# Designing against the basic, greasy helical face of a Hymenobacter histidine kinase

The target is a histidine kinase from Hymenobacter, possibly only one domain of it. The site poses a mixed chemical problem. V13, V16, L17 and Y27 offer hydrophobic surface, but K14, K19, R21, R23 and R30 surround it with positive charge, and F6, Q9 and Q10 form a partly polar edge. A binder must cover the greasy part while answering the charges around it.

Every structure and outcome here was computed, not measured in a laboratory.

Target sequence: MALTSFAFQQARVKLVLFKSRLRSVLYGVREAEPELFSIRDNPLGQWIQATLKPALRASTDVRDLEHLVQQMLQTGQDLATRYSRGQIEESRADLELVNAFATQIEVVLTRLEAGVKLAA

The starting design is a 77-residue minibinder. Its second and third helices, with the loop between them, face the site.

Starting binder sequence: MKSRKERLIERLKDFAERLRKLAKSNKHYRELFEEQEEEIRVLMKLLESTDDPNVGDWIEELEKDQEALIKEVRRRR

Computed backbone of the complex, before any changes:
């Protein structure tokens, strides 16, 4: 299956949705569901396994993307745990750590997308 | 007559402007509303590049989450 700009748009939406859902958890308007933080069950993690990897061979950028997503999900889980233990303002302040991973993920997505366009 | 995509984009523009105004008027939650506005504007640009209804569905889900968050933080005033 060939990757398209559309597939990368789907990944970007899933990235933003994760950030928004995590923030909702840290403000108490959504429960912290385990699926949110599991790379196997998270929609962005699923996109990596179901769409990205089948269409591209292993590469440094593919490995970097998967690693960054795992780090972002782990950081998010840590924040949700701290929130549940009463560290409310601390968990909210450290959302910027998740935002930093999300920025790095966007850079890698853009690089992968550019590489696919050049190969077409 | 406007398509679903065009109606969603117009709604997101209004929502982003509402968030911009909330950020200016509420220094306690300014950063929160600024983050929400940025997310809406990024997703609005992505929506403009596709007609896939799944992208629209995901954006509407985020919109609901953001609205719930606005209501929660204003309730606690």
């Amino acid at each position: 299956m060939a990757l398209t700009s559309f597939a990368f748009q789907q990944a970007r939406v899933k990235l933003v949705l994760f950030k928004s859902r995590l923030r909702s958890v840290l403000y108490g308007v959504r429960e912290a569901e385990p699926e949110l933080f599991s790379i196997r069950d998270n929609p962005l993690g699923q996109w990596i396994q179901a769409t990205l990897k089948p269409a591209l061979r292993a590469s440094t950028d593919v490995r970097d993307l998967e690693h960054l997503v795992q780090q972002m999900l782990q950081t998010g889980q840590d924040l949700a745990t701290r929130y549940s233990r009463g560290q409310i303002e601390e968990s909210r302040a450290d959302l910027e750590l998740v935002n930093a991973f999300a920025t790095q993920i966007e850079v890698v997505l853009t690089r992968l997308e550019a590489g696919v366009k050049l190969a077409a | 007559m406007k398509s679903r995509k065009e109606r969603l984009i117009e709604r997101l523009k209004d929502f982003a402007e509402r968030l911009r105004k909330l950020a200016k008027s509420n220094k306690h939650y300014r950063e929160l509303f600024e983050e929400q506005e940025e997310e809406i504007r990024v997703l609005m640009k992505l929506l403009e590049s596709t007609d896939d209804p799944n992208v629209g569905d995901w954006i509407e889900e985020l919109e609901k989450d953001q609205e719930a968050l606005i209501k929660e933080v204003r309730r606690r005033r």

In what follows, "the parent sequence" means the best design so far. Each step was made on it and compared with it.

## The acidic side of helix 2

Step 1 was a single substitution, E to D at position 39 of the binder. E39 sat on helix 2, lying against target V16 and forming a salt bridge with R23. The change was predicted to be helpful, and D39 entered the parent sequence. The aspartate stayed against V16 but paired with K19 instead of R23, while binder D65 gained a salt bridge with R21. The shorter acid probably suits this spot better, since the negative charge itself was unchanged.

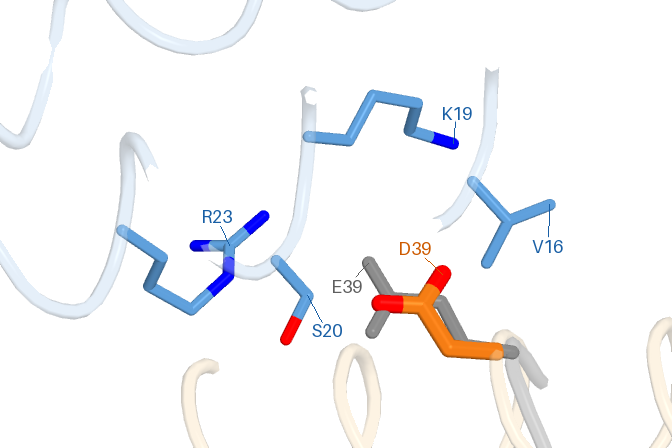
Close-up of E39D beside target V16, K19, S20 and R23, with the old side chain in gray, the new one in orange and the target's residues in blue. In every panel, a dashed line is a polar contact in that particular model; the text counts only contacts that most of the models share.

## Helix 3 and the loop before it

Step 2 paired L to E at position 62 with L to Y at position 69, both on helix 3. L62 covered V16, L17 and S20; L69 rested on R23, Y27 and V29. Together, the substitutions were predicted to be severely harmful, and the parent sequence stayed as it was. The model gave no reliable placement for either new side chain, so no new contacts can be described. A charged glutamate replacing leucine over V16 and L17 is a likely part of the problem, but the tyrosine's share is unknown.

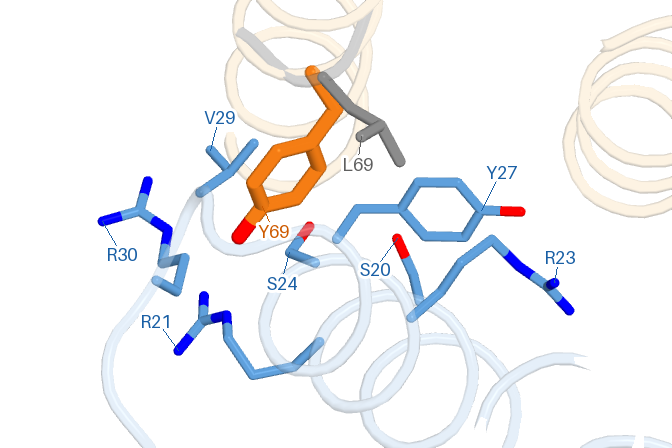
Close-up of L69Y, laid onto the parent's pose, near target S20, R21, R23, S24, Y27, V29 and R30.

Step 3 combined D to S at position 52, in the loop, with E to D at position 72, toward the end of helix 3. D52 hydrogen-bonded to Q10, and E72 lay against V29. This pair, too, was predicted to be severely harmful and was dropped. S52 touched F6 rather than Q10, while D72 kept V29. Elsewhere, D39 lost its salt bridge with K19, and V73 came away from Y27. These changes do not explain so large a loss, nor do they show which substitution caused it.

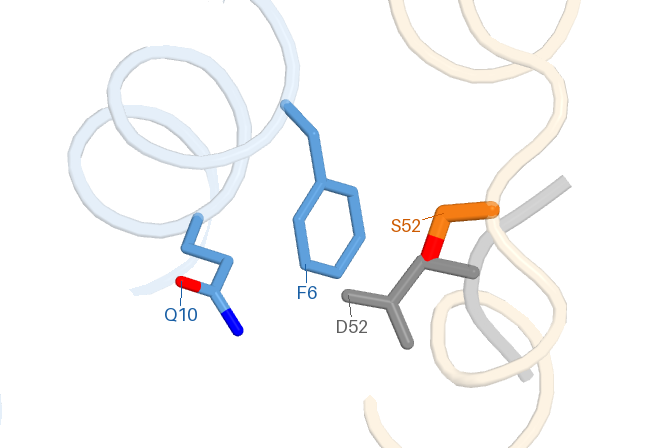
Close-up of D52S near target F6 and Q10.

## The glutamine edge and the arginine pair

Step 4 changed S to E at position 49, near the end of helix 2, and D to E at position 65 on helix 3. S49 hydrogen-bonded to Q9 through both its backbone and its side chain, and D65 bridged R21 and R30. The pair was predicted to be harmful, so the parent sequence was kept. E49 retained only the side-chain hydrogen bond, and E65 held R30 but not R21. W58 also lost Q10. The two substitutions could not be separated here.

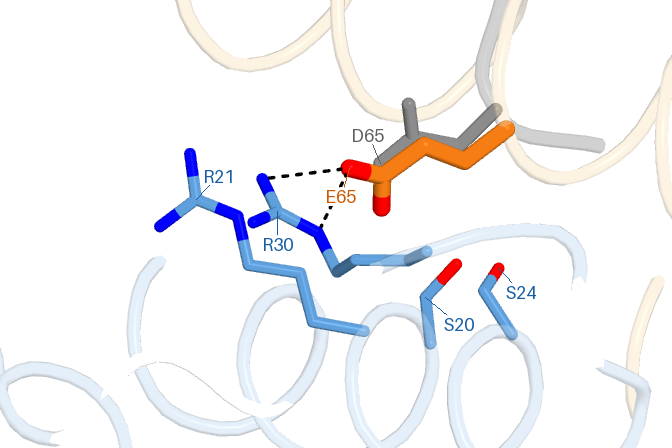
Close-up of D65E near target S20, R21, S24 and R30.

Step 5 made W to F at position 58 and E to D at position 61, both on helix 3. W58 spread across Q10, V13, K14 and L17, while E61 formed a salt bridge with R21. The prediction was again harmful, and neither change was kept. F58 still covered V13, K14 and L17 but no longer reached Q10; D61 only grazed R21. The smaller aromatic ring may fill the site less well, though the shorter acid could share the blame.

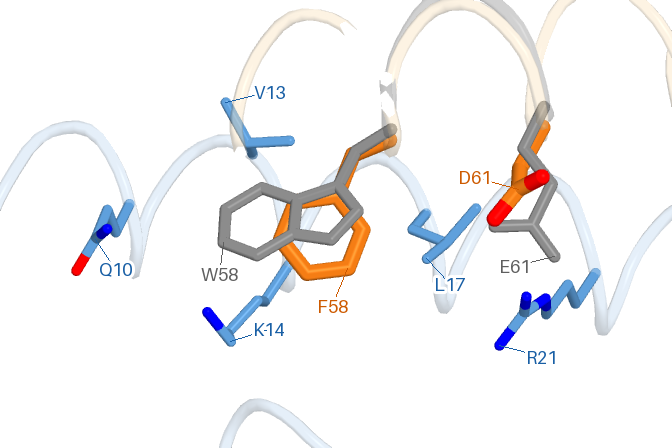
Close-up of W58F and E61D near target Q10, V13, K14, L17 and R21.

## The hydrophobic stripe and its charged neighbor

Step 6 was L to F at position 43 on helix 2, where the leucine met V13 and V16. Made alone, it was predicted to be harmful and was not carried forward. F43 kept both valines and added L17, yet nearby contacts slipped: W58 lost K14, L62 lost S20 and V55 lost V13. The larger side chain may have crowded its neighbors, so an extra contact of its own did not pay.

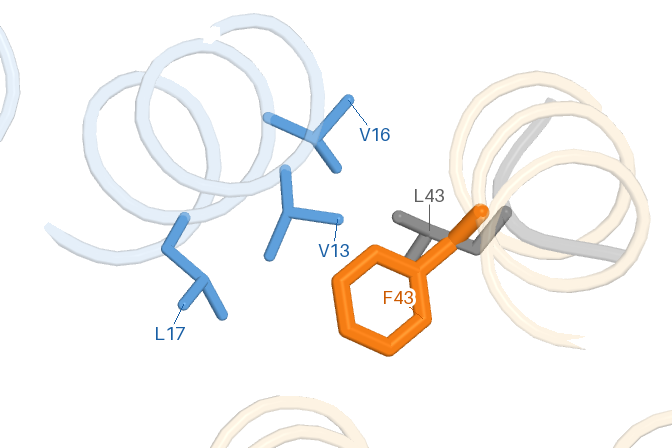
Close-up of L43F near target V13, V16 and L17.

Step 7 returned to position 65 with D to S alone. D65 was paired with both R21 and R30. Removing the acid was predicted to be harmful, and D65 remained. S65 formed a hydrogen bond with S24, but a neutral side chain cannot replace the charge pairing with two arginines, which is the likely reason for the loss.

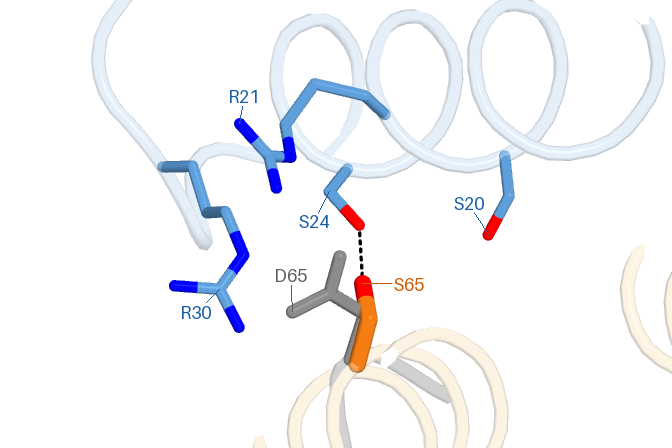
Close-up of D65S near target S20, R21, S24 and R30.

Step 8 put E back in place of D at position 39 and changed L to R at position 62. D39 touched V16 and paired with K19; L62 covered V16, L17 and S20. The combination was predicted to be severely harmful and was rejected. E39 switched its salt bridge to R23 and hydrogen-bonded to S20. R62 still lay on L17 and S20, with hydrogen bonds to the backbone of S20 and to S24, but it lost V16. Putting a charged side chain at a largely hydrophobic position is a plausible cause, although E39 may have contributed.

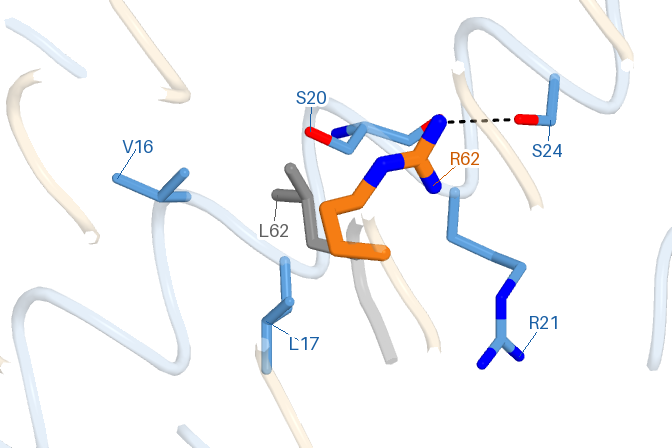
Close-up of L62R near target V16, L17, S20, R21 and S24.

## The rim and the center of the site

Step 9 joined Y to F at position 29, in the loop before helix 2, with N to I at position 54, at the start of helix 3. Y29 stacked against Y27, whereas N54 had no steady contact with the target. The pair was predicted to be harmful, leaving the parent sequence unchanged. F29 kept Y27, and I54 merely brushed F6. Farther away, L32 lost R23, L43 lost V16 and L46 lost R12. The local contacts do not reveal which substitution mattered.

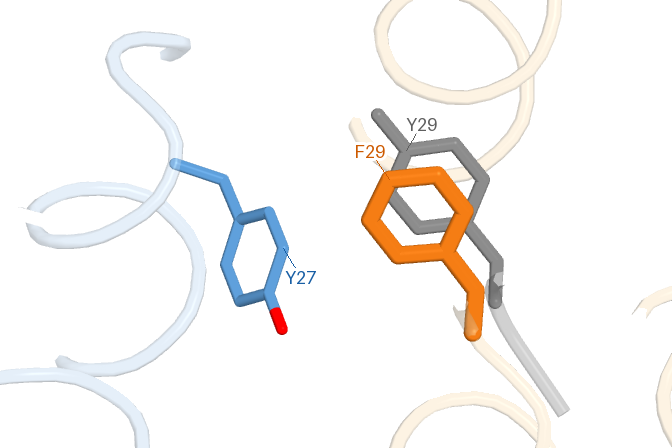
Close-up of Y29F near target Y27.

Step 10 changed V to T at position 42 on helix 2 and L to I at position 62 on helix 3. V42 made only light contact with V16, while L62 covered V16, L17 and S20. The pair was predicted to be helpful, and both substitutions joined the parent sequence. T42 still skimmed V16, and I62 kept V16 and L17 but gave up S20. W58 exchanged Q10 for P43. Isoleucine preserved the hydrophobic character of position 62, but the contacts do not explain the gain or divide it between the two changes.

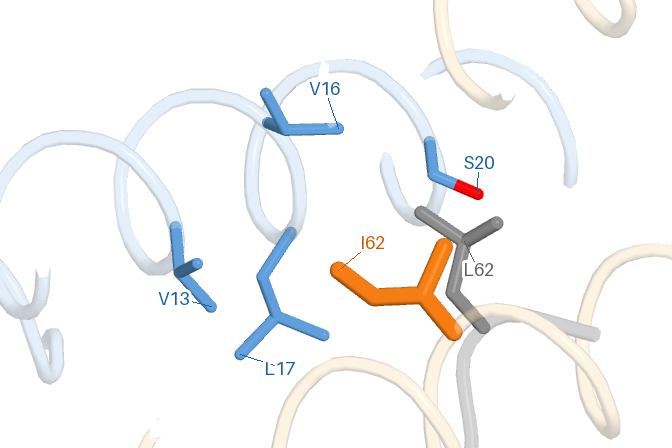
Close-up of L62I near target V13, V16, L17 and S20.

## Away from the site, and back to the arginines

Step 11 was F to V at position 15 on helix 1, a residue with no steady contact with the target. It was predicted to be harmless, with no real gain or loss, and the parent sequence kept F15. V15 made no steady contact either, which fits the small effect.

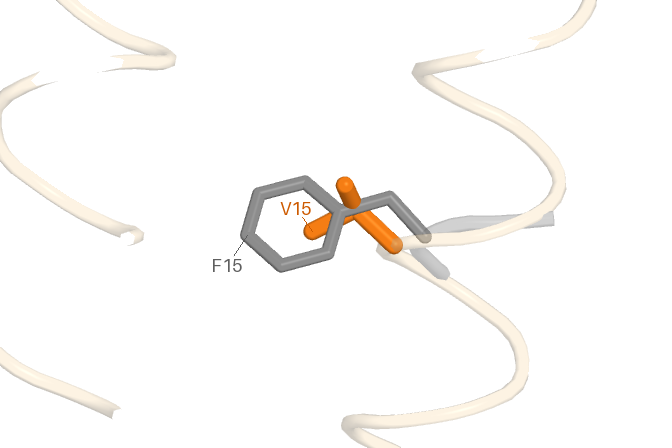
Close-up of F15V, with no target residue near enough to be drawn.

Step 12 tested D to E at position 65 by itself. D65 again bridged R21 and R30. On this parent sequence, the substitution was predicted to be harmless, and D65 was retained. E65 lost R21 but held R30, so keeping a negative charge was probably what mattered most. This casts some suspicion on S49E for the loss in step 4, although the parent sequence had changed since then.

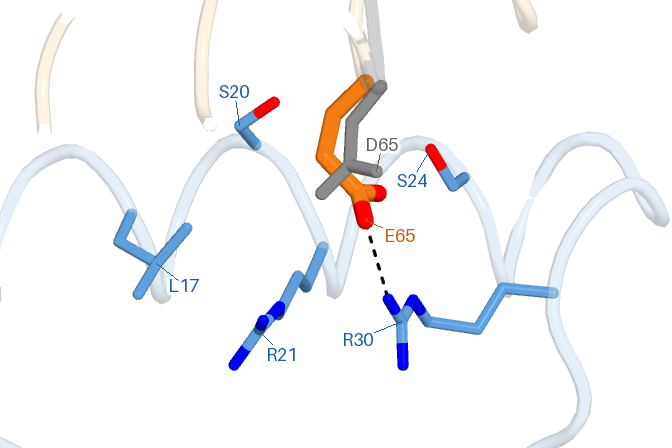
Close-up of D65E near target L17, S20, R21, S24 and R30.

## Charge on helix 2 and at the end of helix 3

Step 13 combined D to E at position 39 with L to E at position 46, both on helix 2. D39 touched V16 and paired with K19 and R23; L46 lay against R12 and V13. The pair was predicted to be severely harmful and went no further. E39 kept only K19. E46 gained a salt bridge with R12, but it left V13 and came close to the target's E106, a like charge. Swapping a hydrophobic side chain for an acid here is the likelier problem, though the two effects were not isolated.

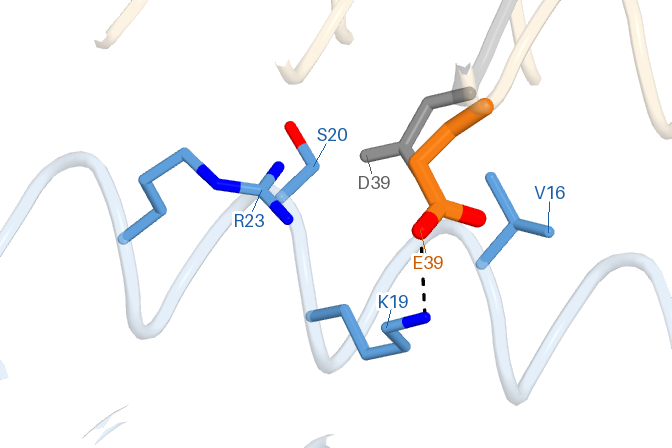
Close-up of D39E near target V16, K19, S20 and R23.

Step 14 changed E to K at position 61 and R to V at position 76, both on helix 3. E61 formed a salt bridge with R21. The side chain of R76 hydrogen-bonded to the backbone of Y27 but sat near R92, another positive charge. Together, the changes were predicted to be harmless, and the parent sequence was not replaced. K61 scarcely met R21, and V76 had no steady contact. Relief from the crowding of R76 and R92 may have offset what was lost.

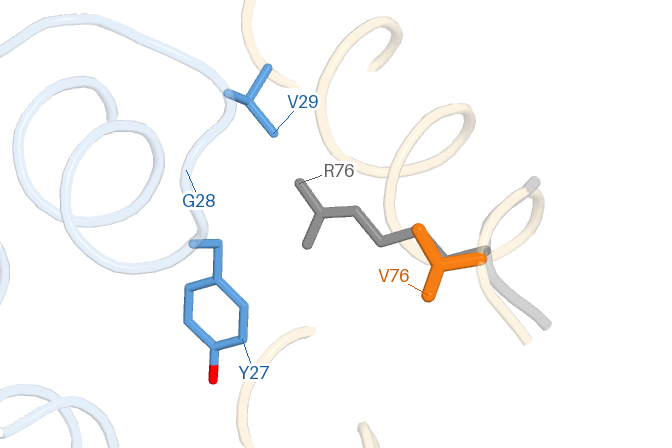
Close-up of R76V near target Y27, G28 and V29.

## Where helix 2 meets the loop and helix 3

Step 15 made L to V at position 46 and N to T at position 54. L46 lay on R12 and V13, while N54 had only a fleeting contact with Q10. The pair was predicted to be helpful, and both substitutions were carried forward. V46 covered Q9 as well as R12 and V13, T54 changed little, and T50 gained Q9. A smaller hydrophobic side chain seems to suit position 46, but T54 may also have helped.

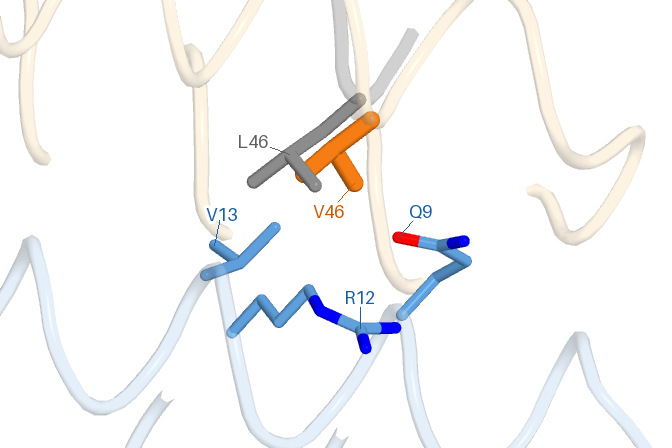
Close-up of L46V near target Q9, R12 and V13.

Step 16 was I to P at position 59 on helix 3, where the isoleucine rested on V13. The substitution was predicted to be severely harmful, and I59 stayed. P59 hardly reached V13, V46 lost R12 and W58 lost K14, while D52 and V55 gained F6. Proline fits poorly within a helix, so disruption of helix 3 is the probable reason.

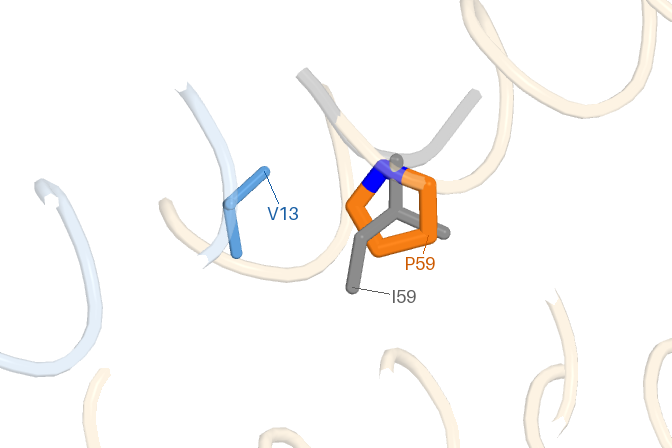
Close-up of I59P near target V13.

## The outer charged positions

Step 17 changed Q to E at position 66 and E to K at position 72, both on helix 3. Q66 lightly touched S20 and R23; E72 lay against V29. The pair was predicted to be harmless, and the parent sequence stood. E66 gained a hydrogen bond with S20 and a salt bridge with R23, K72 kept V29, and R76 lost its hydrogen bond to the backbone of Y27. The added charge pairing may have been balanced by losses elsewhere.

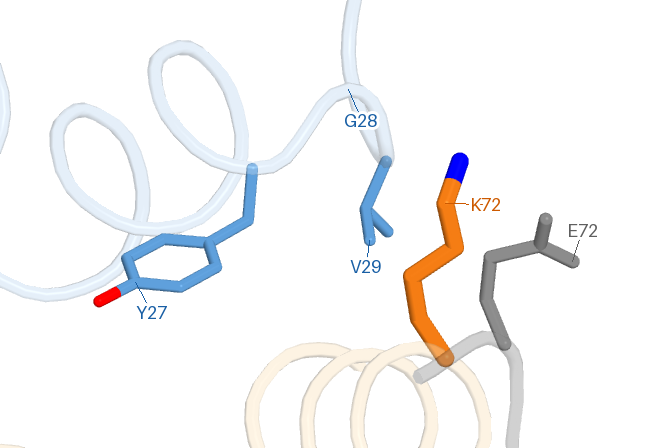
Close-up of E72K near target Y27, G28 and V29.

Step 18 joined E to D at position 35 on helix 2 with T to V at position 50 in the loop. E35 paired with R23 and hydrogen-bonded to N99, despite lying near the like charge of E96; T50 touched F6 and Q9. This pair was predicted to be harmless and did not displace the parent sequence. D35 lost R23 but kept N99, and V50 kept both its neighbors. The shorter acid's lost pairing carried no clear net cost in this combination.

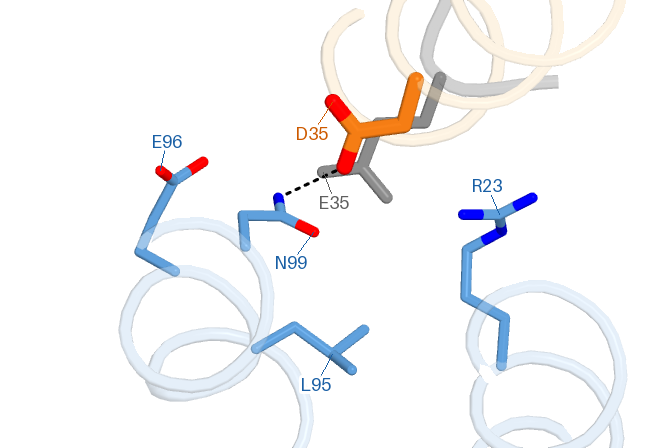
Close-up of E35D near target R23, L95, E96 and N99.

## The best design

The best design was the parent sequence established in step 15. It carries E39D, V42T, L46V, N54T and L62I, and is predicted to be a far better binder than the starting design.

Best binder sequence: MKSRKERLIERLKDFAERLRKLAKSNKHYRELFEEQEEDIRTLMKVLESTDDPTVGDWIEEIEKDQEALIKEVRRRR

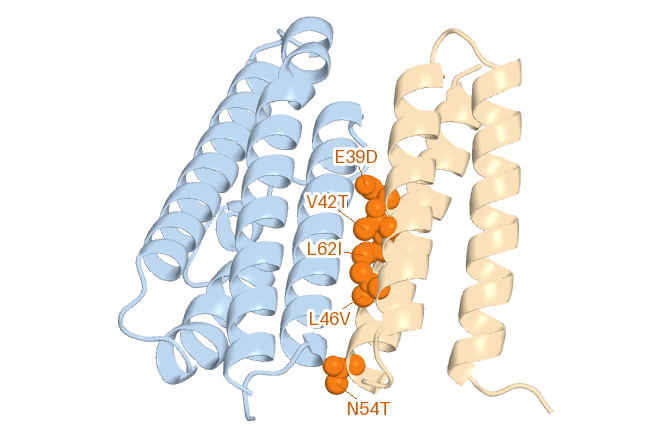
The whole best complex, with the target in pale blue, the binder in pale orange and the side chains that differ from the start as orange spheres.

## What this target wants from a binder

The predictions favor a hydrophobic core ringed by well-placed acids. On the binder, L43, V46, W58, I59 and I62 cover the target's V13, V16 and L17 region. Position 43 favors leucine over phenylalanine. Positions 46 and 62 favor uncharged, hydrophobic side chains: every charged replacement there came with a severe predicted loss, though always alongside another change. Tryptophan at 58 is the safer choice, since phenylalanine was tried only together with E61D. Proline should be kept out of position 59.

Around that core, position 39 favors aspartate over glutamate, facing K19 and R23. Position 65 needs a negative charge for R21 and R30; aspartate and glutamate were predicted to be about equal when tested alone, while serine was worse. Not every charge contact matters as much: paired changes at 35, 61, 66, 72 and 76 could be harmless, though pairs can hide opposing effects.

Caution is still warranted at D52, S49 and L69, where replacements appeared only in losing pairs. Those positions are best left alone until each is tested singly.